# Fitting a minibinder to an ABM domain protein from Malaciobacter

A phenylalanine projects from a helix in the middle of our site, with aliphatic side chains nearby and charged ones around the rim. It belongs to our target, an ABM domain-containing protein from Malaciobacter.

Target sequence: MKTTVFIFATLHPKKDSFEKVSEIIKSIIDNTRKEVGCIEFNLYEDFEKKKLYLYEQWRDELSITKHFTYDYTLKAIANLKDYQEKETDVIKMKKIK

Starting minibinder, 80 residues: SREIRRRLEELREAAEELPPEARDLVDRIIELFEKAQRDEGQRSRFLREAASVWQELVDRGSPSNEMFRLFVRLIAEIVS

Co-folded model of the target and the binder:
Amino acid sequence: MKTTVFIFATLHPKKDSFEKVSEIIKSIIDNTRKEVGCIEFNLYEDFEKKKLYLYEQWRDELSITKHFTYDYTLKAIANLKDYQEKETDVIKMKKIK
Amino acid sequence: SREIRRRLEELREAAEELPPEARDLVDRIIELFEKAQRDEGQRSRFLREAASVWQELVDRGSPSNEMFRLFVRLIAEIVS
């Protein structure tokens, strides 16, 4: 049974890389939002802690898998490596209420 | 690299409780990740193939959240 899936991702920029990490994510937002399975893909910041968050909604898990097949996604993931102090945390969630 | 091998073993271990046909899909994903690691010129192709096999795993066995996190981390480690 296909159900909508929510993603909460936490990005961890290195001390001087907050803006660079933000720009990398911004570079894929328009293409990601055009994906047929993408319902929401929004970038948020906690400027005080220099953290960035993605809140995403996808039509189903298959849609998320397709997102990882696009070259722009893979390039963004590769570009993030040098600017993050640790890997992105990704939490897959379902809405219960 | 050593971290990628460790992540691949973690993925295989996380899949041990799945039915045999789902475990076969995980073995195929692991093989494709190994090919992607070895072959920079075909890396994106092998990763797309791994994602296609992952789609079949989702349809048949609903991988755990731990398996999903490992899948995403492996992509990130391999493309880096």

That phenylalanine is target Phe68, and Val72 and Ile75 on the binder's fourth helix rest against it. The binder's third helix runs along target Leu62, Thr65 and Thr69. The binder has a Phe68 of its own, so we need to keep the two apart.

All structures and binding effects here are computed, not measured, and may be mistaken. Every swap is in the binder, and each mutant is compared with the parent sequence, the best design up to that point.

## Val58→Arg/Val79→Ala

Binder Val58, on helix 3, touches target Glu61, while Val79, on helix 4, meets target Ile77 and Ala78. What happens if the first gains a charge and the second shrinks?

Prediction: Computed binding goes down sharply. No reliable bound arrangement emerges, so we cannot assign the loss to either swap.

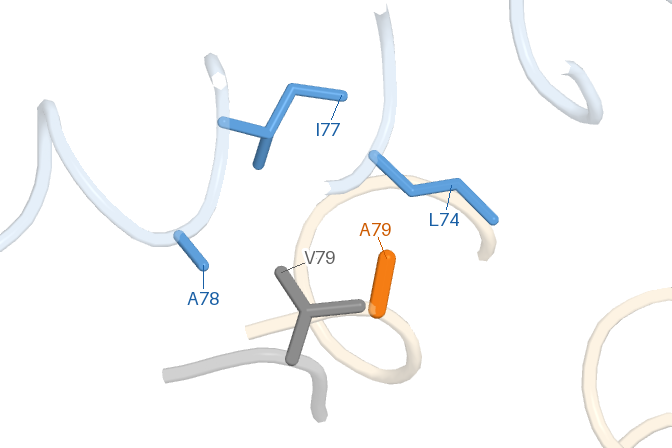
Val79→Ala near target Leu74, Ile77 and Ala78, with the old side chain gray, the new one orange and target residues blue. The close-ups each come from a single predicted structure, whose polar contacts are dashed; only those that persist from model to model count as bonds in the text.

## Ala51→Asn/Val79→Ser

Binder Ala51, on helix 3, only grazes target Thr65 and Thr69, and Val79 lies against target Ile77 and Ala78. Can both positions turn polar?

Prediction: The pair is predicted to be very harmful. The model cannot place the binder with confidence. Burying polar groups without partners may be the cost, at either position.

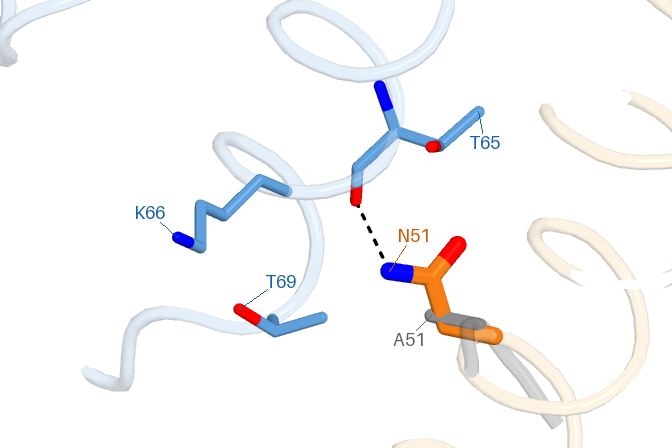
Ala51→Asn beside target Thr65, Lys66 and Thr69.

## Phe68→Leu

Binder Phe68, on helix 4, nestles among target Ile7, Ile64, Val90 and Lys92. Will a smaller hydrophobic side chain do?

Prediction: Computed binding goes down steeply, and the docking becomes uncertain. Leucine probably cannot fill the space that a flat aromatic ring covers.

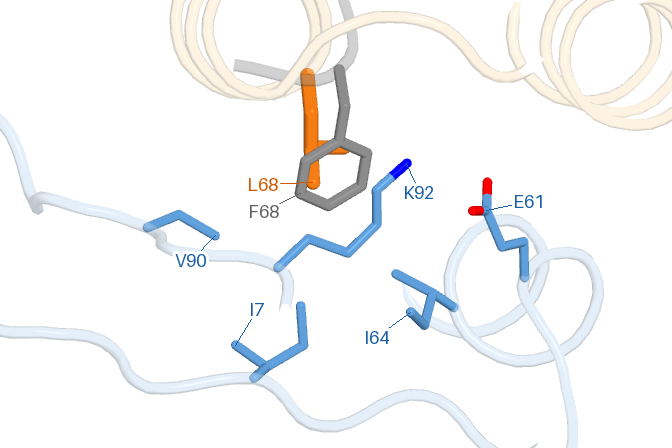
Binder Phe68→Leu among target Ile7, Ile64, Val90 and Lys92.

## Ser44→Phe

Binder Ser44, on helix 3, scarcely reaches target Asp71 and Leu74. What does a large ring do here?

Prediction: The swap is predicted to be helpful. Phe44 lies against target Leu74 and Lys75, probably burying nonpolar surface that serine leaves open. This mutant becomes the parent sequence.

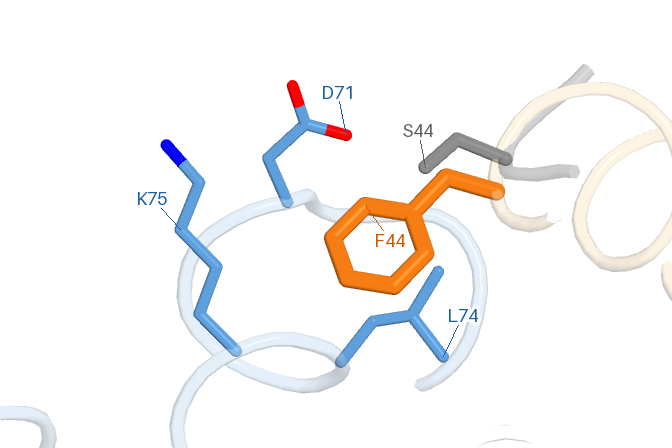
Ser44→Phe near target Asp71, Leu74 and Lys75.

## Asn65→Ser/Phe68→Tyr

On helix 4, binder Asn65 hydrogen-bonds to target Lys92, and binder Phe68 contacts target Ile7, Ile64 and Lys92. What if we shorten one and add a hydroxyl to the other?

Prediction: Computed binding goes far down, with no trustworthy complex to inspect. Serine may fall short of the lysine, or the tyrosine hydroxyl may fit poorly.

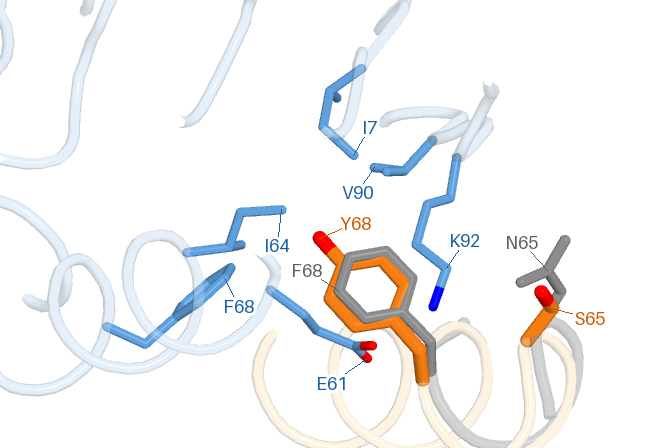
Binder Asn65→Ser/Phe68→Tyr near target Ile7, Ile64, Val90 and Lys92.

## Phe44→Tyr/Trp54→Met

Binder Phe44 covers target Leu74 and Lys75. Trp54, on helix 3, touches and hydrogen-bonds to target Thr65. How do tyrosine and methionine compare?

Prediction: Together they are predicted to be severely harmful. Tyr44 keeps only target Leu74, Met54 touches target Thr65 without the hydrogen bond, and binder Arg73 stops resting against target Glu87. Several small losses may add up.

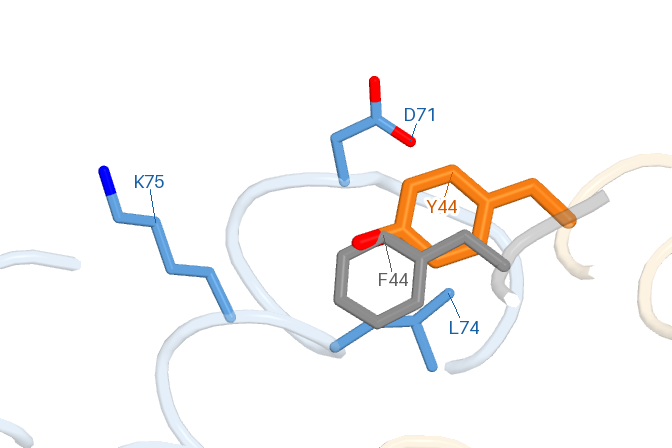
Phe44→Tyr beside target Asp71, Leu74 and Lys75.

## Phe44→Tyr/Asp59→Gly

Binder Phe44 again starts on target Leu74 and Lys75, while Asp59, on helix 3, leans on target Leu62. How does the tyrosine fare alongside a glycine?

Prediction: Computed binding goes down. Tyr44 keeps both contacts, but Gly59 hardly reaches target Leu62. Glycine also tends to loosen helices, so we cannot simply blame the tyrosine.

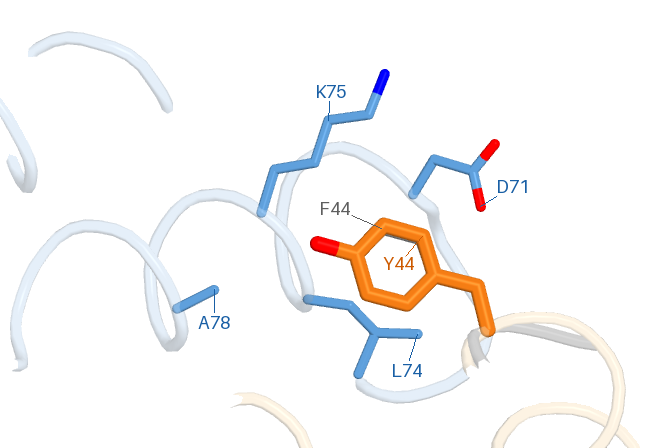
Phe44→Tyr near target Asp71, Leu74, Lys75 and Ala78.

## Ala51→Met

Binder Ala51 makes only glancing contact with target Thr65 and Thr69. Is there room for a long, flexible side chain?

Prediction: Methionine is predicted to be very harmful. It reaches target Phe68 and Thr69, and binder Arg73 gains a salt bridge to target Asp89, but binder Phe44 loses target Lys75. The methionine may shift helix 3, though these contacts hardly explain so large a drop.

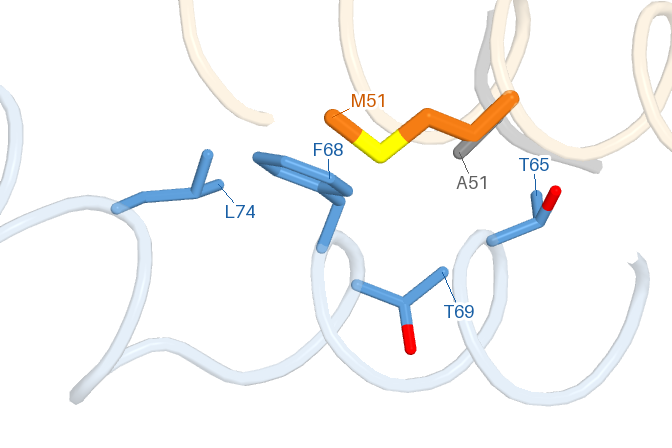
Ala51→Met facing target Thr65, Phe68, Thr69 and Leu74.

## Gln55→Met/Ala76→Gln

Binder Gln55, on helix 3, touches target Leu62 and Thr65. Ala76, on helix 4, just brushes target Ile77. What if the first becomes nonpolar and the second longer and polar?

Prediction: Computed binding goes up. Met55 adds target Lys66 to its contacts, while Gln76 meets target Ile77 and Glu87 and hydrogen-bonds to the backbone of target Thr88. Binder Arg73 switches its salt bridge from target Glu87 to Asp89, and binder Glu77 no longer sits close to that like-charged glutamate. Either swap could be responsible, and both enter the parent sequence.

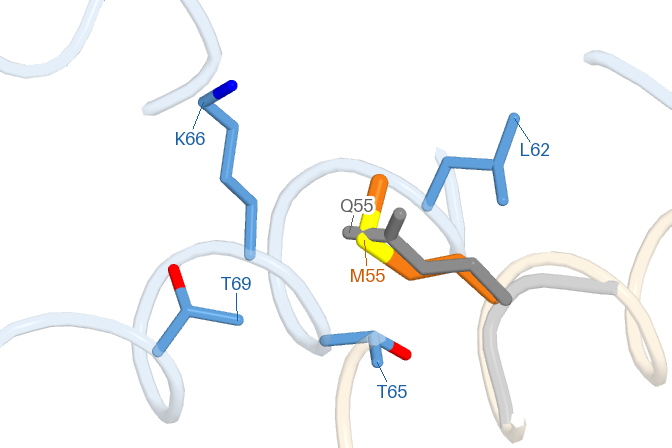
Gln55→Met beside target Leu62, Thr65, Lys66 and Thr69.

## Leu47→Met/Arg48→Thr

On helix 3, binder Leu47 now only skims target Leu74, while Arg48 touches target Thr69 and forms a salt bridge with target Asp71. Can methionine and threonine stand in?

Prediction: This mutant is predicted to be harmful. Met47 gains nothing, and Thr48 keeps the contact with target Thr69 but loses the salt bridge. The missing charge is the likelier cause, although it is not tested alone.

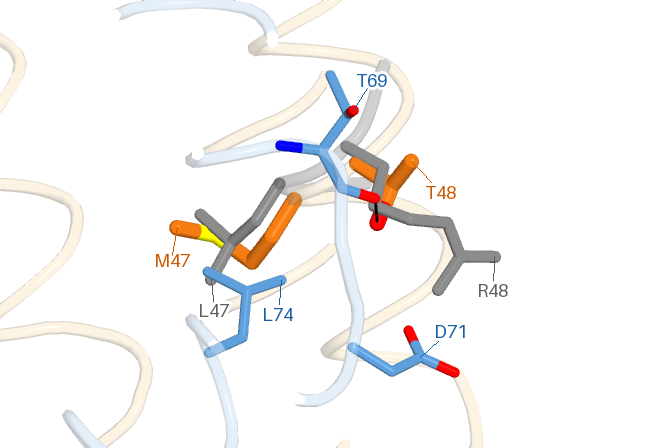
Leu47→Met/Arg48→Thr near target Thr69, Asp71 and Leu74.

## Ala51→His

In the current parent sequence, binder Ala51 sits against target Phe68 and Thr69. What about a polar ring here?

Prediction: Histidine is predicted to be harmless, with no clear gain. It hydrogen-bonds to target Thr65 and the backbone of target Lys66, but binder Arg48 loses target Thr69, and binder Met55 loses target Thr65 and Lys66. Gains and losses seem to cancel, and size alone evidently does not govern this position. Alanine stays.

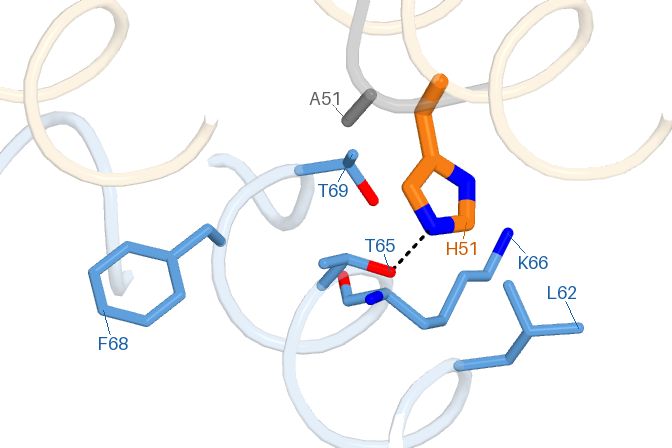
Ala51→His among target Thr65, Lys66, Phe68 and Thr69.

## Phe68→Tyr/Arg69→Glu

Binder Phe68 contacts target Ile7, Ile64 and Lys92, and its neighbor Arg69 grazes target Val90. What follows from adding a hydroxyl and reversing the adjacent charge?

Prediction: Computed binding holds about level, and the parent sequence stands. Tyr68 keeps the same partners, while Glu69 only brushes the target's strand. Tyrosine can therefore fit, which casts suspicion on Asn65→Ser in the earlier pair, though the surrounding sequence differs.

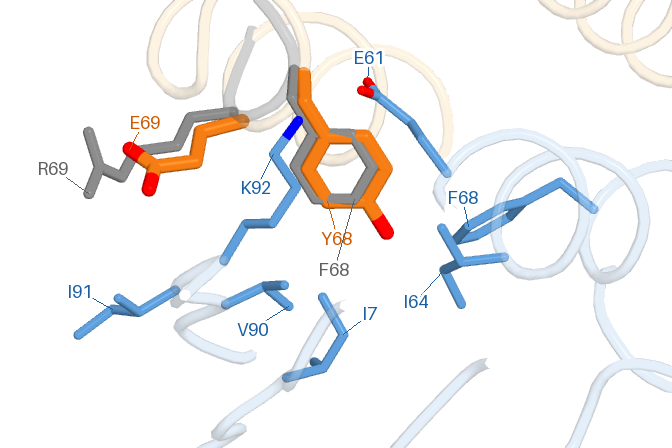
Binder Phe68→Tyr/Arg69→Glu near target Ile7, Ile64, Val90, Ile91 and Lys92.

## Met55→Tyr/Ile75→Val

Binder Met55 spans target Leu62, Thr65 and Lys66, while Ile75 rests on target Phe68. What if we enlarge the first and trim the second?

Prediction: Computed binding goes down. Tyr55 loses target Lys66, and Val75 makes only faint contact with target Phe68. Looser packing at either place could account for it.

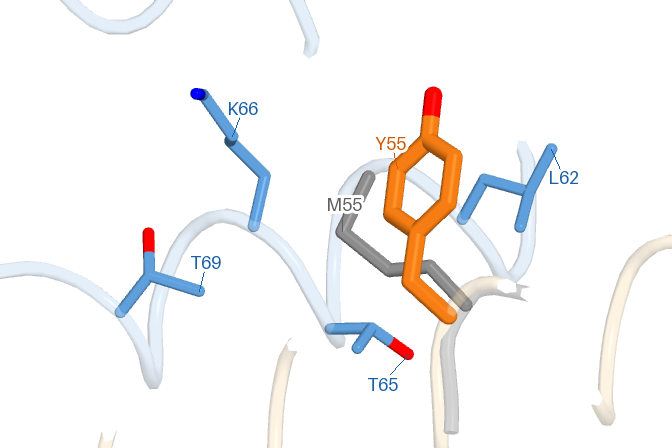
Met55→Tyr beside target Leu62, Thr65, Lys66 and Thr69.

## Ile75→Arg

Binder Ile75 offers a nonpolar surface to target Phe68. Can arginine take over?

Prediction: The swap is predicted to be strongly harmful. Arg75 still touches target Phe68 and even hydrogen-bonds to its backbone, while binder Gln76 loses target Ile77. One hydrogen bond probably cannot repay the burial of a charge in a hydrophobic patch.

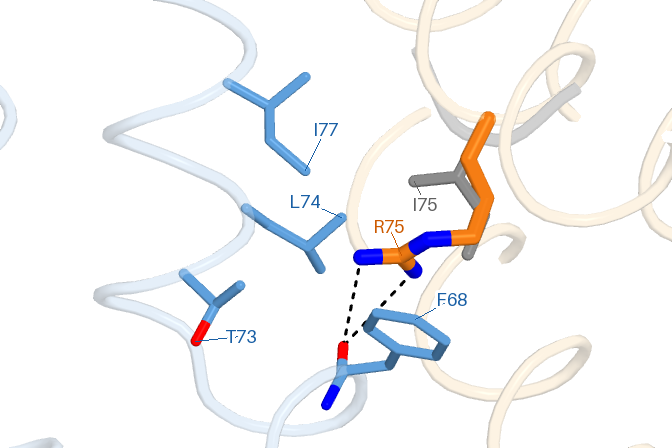
Ile75→Arg near target Phe68, Thr73, Leu74 and Ile77.

## Arg48→Lys

Binder Arg48 touches target Thr69 and pairs with target Asp71. Does it matter which side chain carries the positive charge?

Prediction: Computed binding goes up. Lys48 keeps both interactions and adds contact with target Leu74, perhaps because its slimmer chain settles closer. Lysine joins the parent sequence.

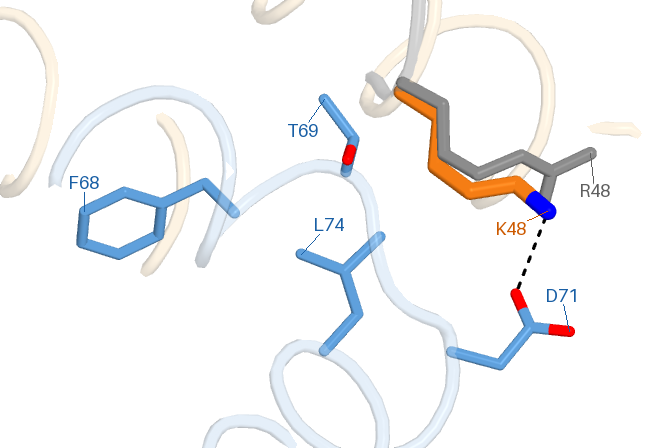
Arg48→Lys beside target Phe68, Thr69, Asp71 and Leu74.

## Trp54→Tyr/Val79→Ala

Binder Trp54 lies on target Thr65, and Val79 on target Ile77 and Ala78. What happens when both get smaller?

Prediction: The combination is predicted to be helpful, and both swaps carry forward. Tyr54 keeps target Thr65, while Ala79 touches the target only lightly. Binder Phe44 gains target Ala78, and binder Lys48 and Ala51 add packing against target Asp71 and Thr69, respectively, although binder Asn65 loses a hydrogen bond to the backbone of target Lys92. Less bulk may let the helices sit closer. Alanine at 79 is thus acceptable here, suggesting that Val58→Arg may have driven the first mutant's predicted loss.

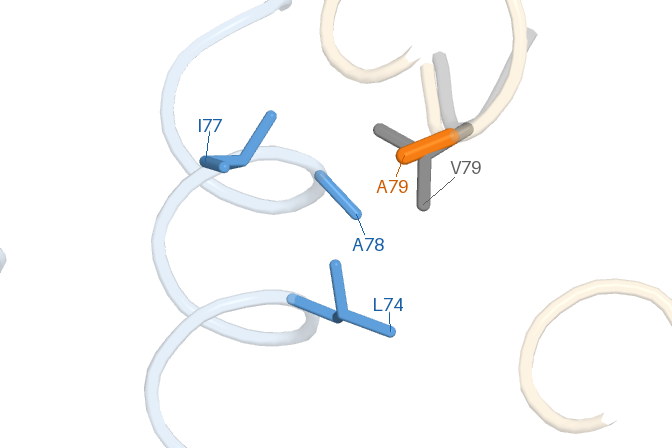
Val79→Ala facing target Leu74, Ile77 and Ala78.

## Arg73→Ser

Binder Arg73, on helix 4, touches target Glu87, hydrogen-bonds to the backbone of target Thr88 and forms a salt bridge with target Asp89. How much depends on it?

Prediction: Serine is predicted to be harmless, though no better, so arginine stays. Ser73 hydrogen-bonds to target Glu87, and binder Gln76 adds packing against target Thr88. The arginine's bonds may be worth little at this edge, where water can compete.

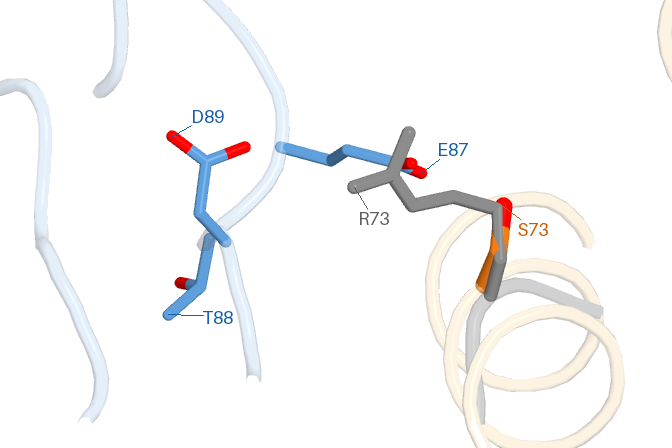
Arg73→Ser near target Glu87, Thr88 and Asp89.

## Phe44→Leu

Binder Phe44 now covers target Leu74, Lys75 and Ala78. Does this position need a ring?

Prediction: Computed binding is essentially unchanged. Leu44 keeps target Leu74 and Lys75 and gives up Ala78, suggesting that nonpolar bulk matters more than aromaticity. The parent sequence keeps phenylalanine.

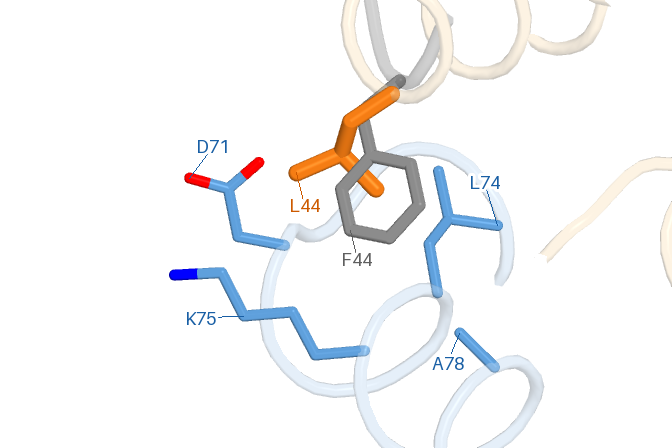
Phe44→Leu beside target Asp71, Leu74, Lys75 and Ala78.

## The resulting design

The best design carries Ser44→Phe/Arg48→Lys/Trp54→Tyr/Gln55→Met/Ala76→Gln/Val79→Ala. It is predicted to bind far better than the starting minibinder, and its interface is modelled with confidence.

Final sequence: SREIRRRLEELREAAEELPPEARDLVDRIIELFEKAQRDEGQRFRFLKEAASVYMELVDRGSPSNEMFRLFVRLIQEIAS

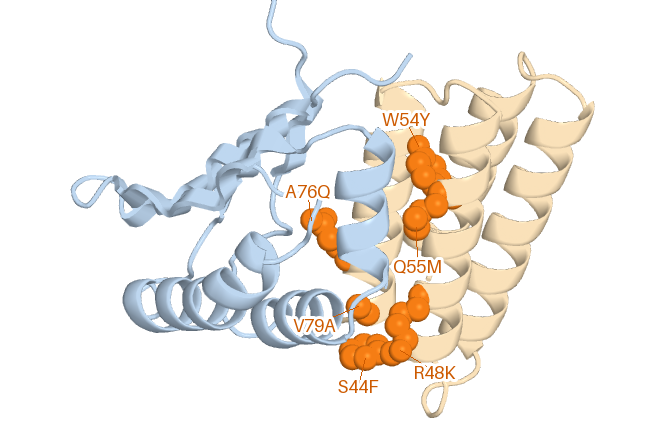
The whole final complex, with the target pale blue, the binder pale orange and side chains that differ from the start as orange spheres.

## What does this target want from a binder?

The predictions favor a hydrophobic center on helix 4. Binder position 68 suits an aromatic ring against target Ile7, Ile64 and Lys92, while binder Val72 and Ile75 cover target Phe68. Binder Asn65, hydrogen-bonded to target Lys92, seems worth keeping.

On helix 3, they favor phenylalanine or leucine at binder position 44, over target Leu74 and Lys75, and lysine at 48, paired with target Asp71. Alanine or histidine serves at 51. Binder Met55 with Gln76, and Tyr54 with Ala79, are favored as pairs, with individual contributions unknown. Binder position 73 tolerates losing its salt bridge.

The clearest swaps to avoid in the binder are leucine at 68, arginine at 75 and methionine at 51. Evidence against arginine at 58, glycine at 59, threonine at 48 and the other swaps in losing pairs is less direct. Extra contacts alone do not make a design better: the predictions favor side chains that fit without displacing their neighbors or burying a charge.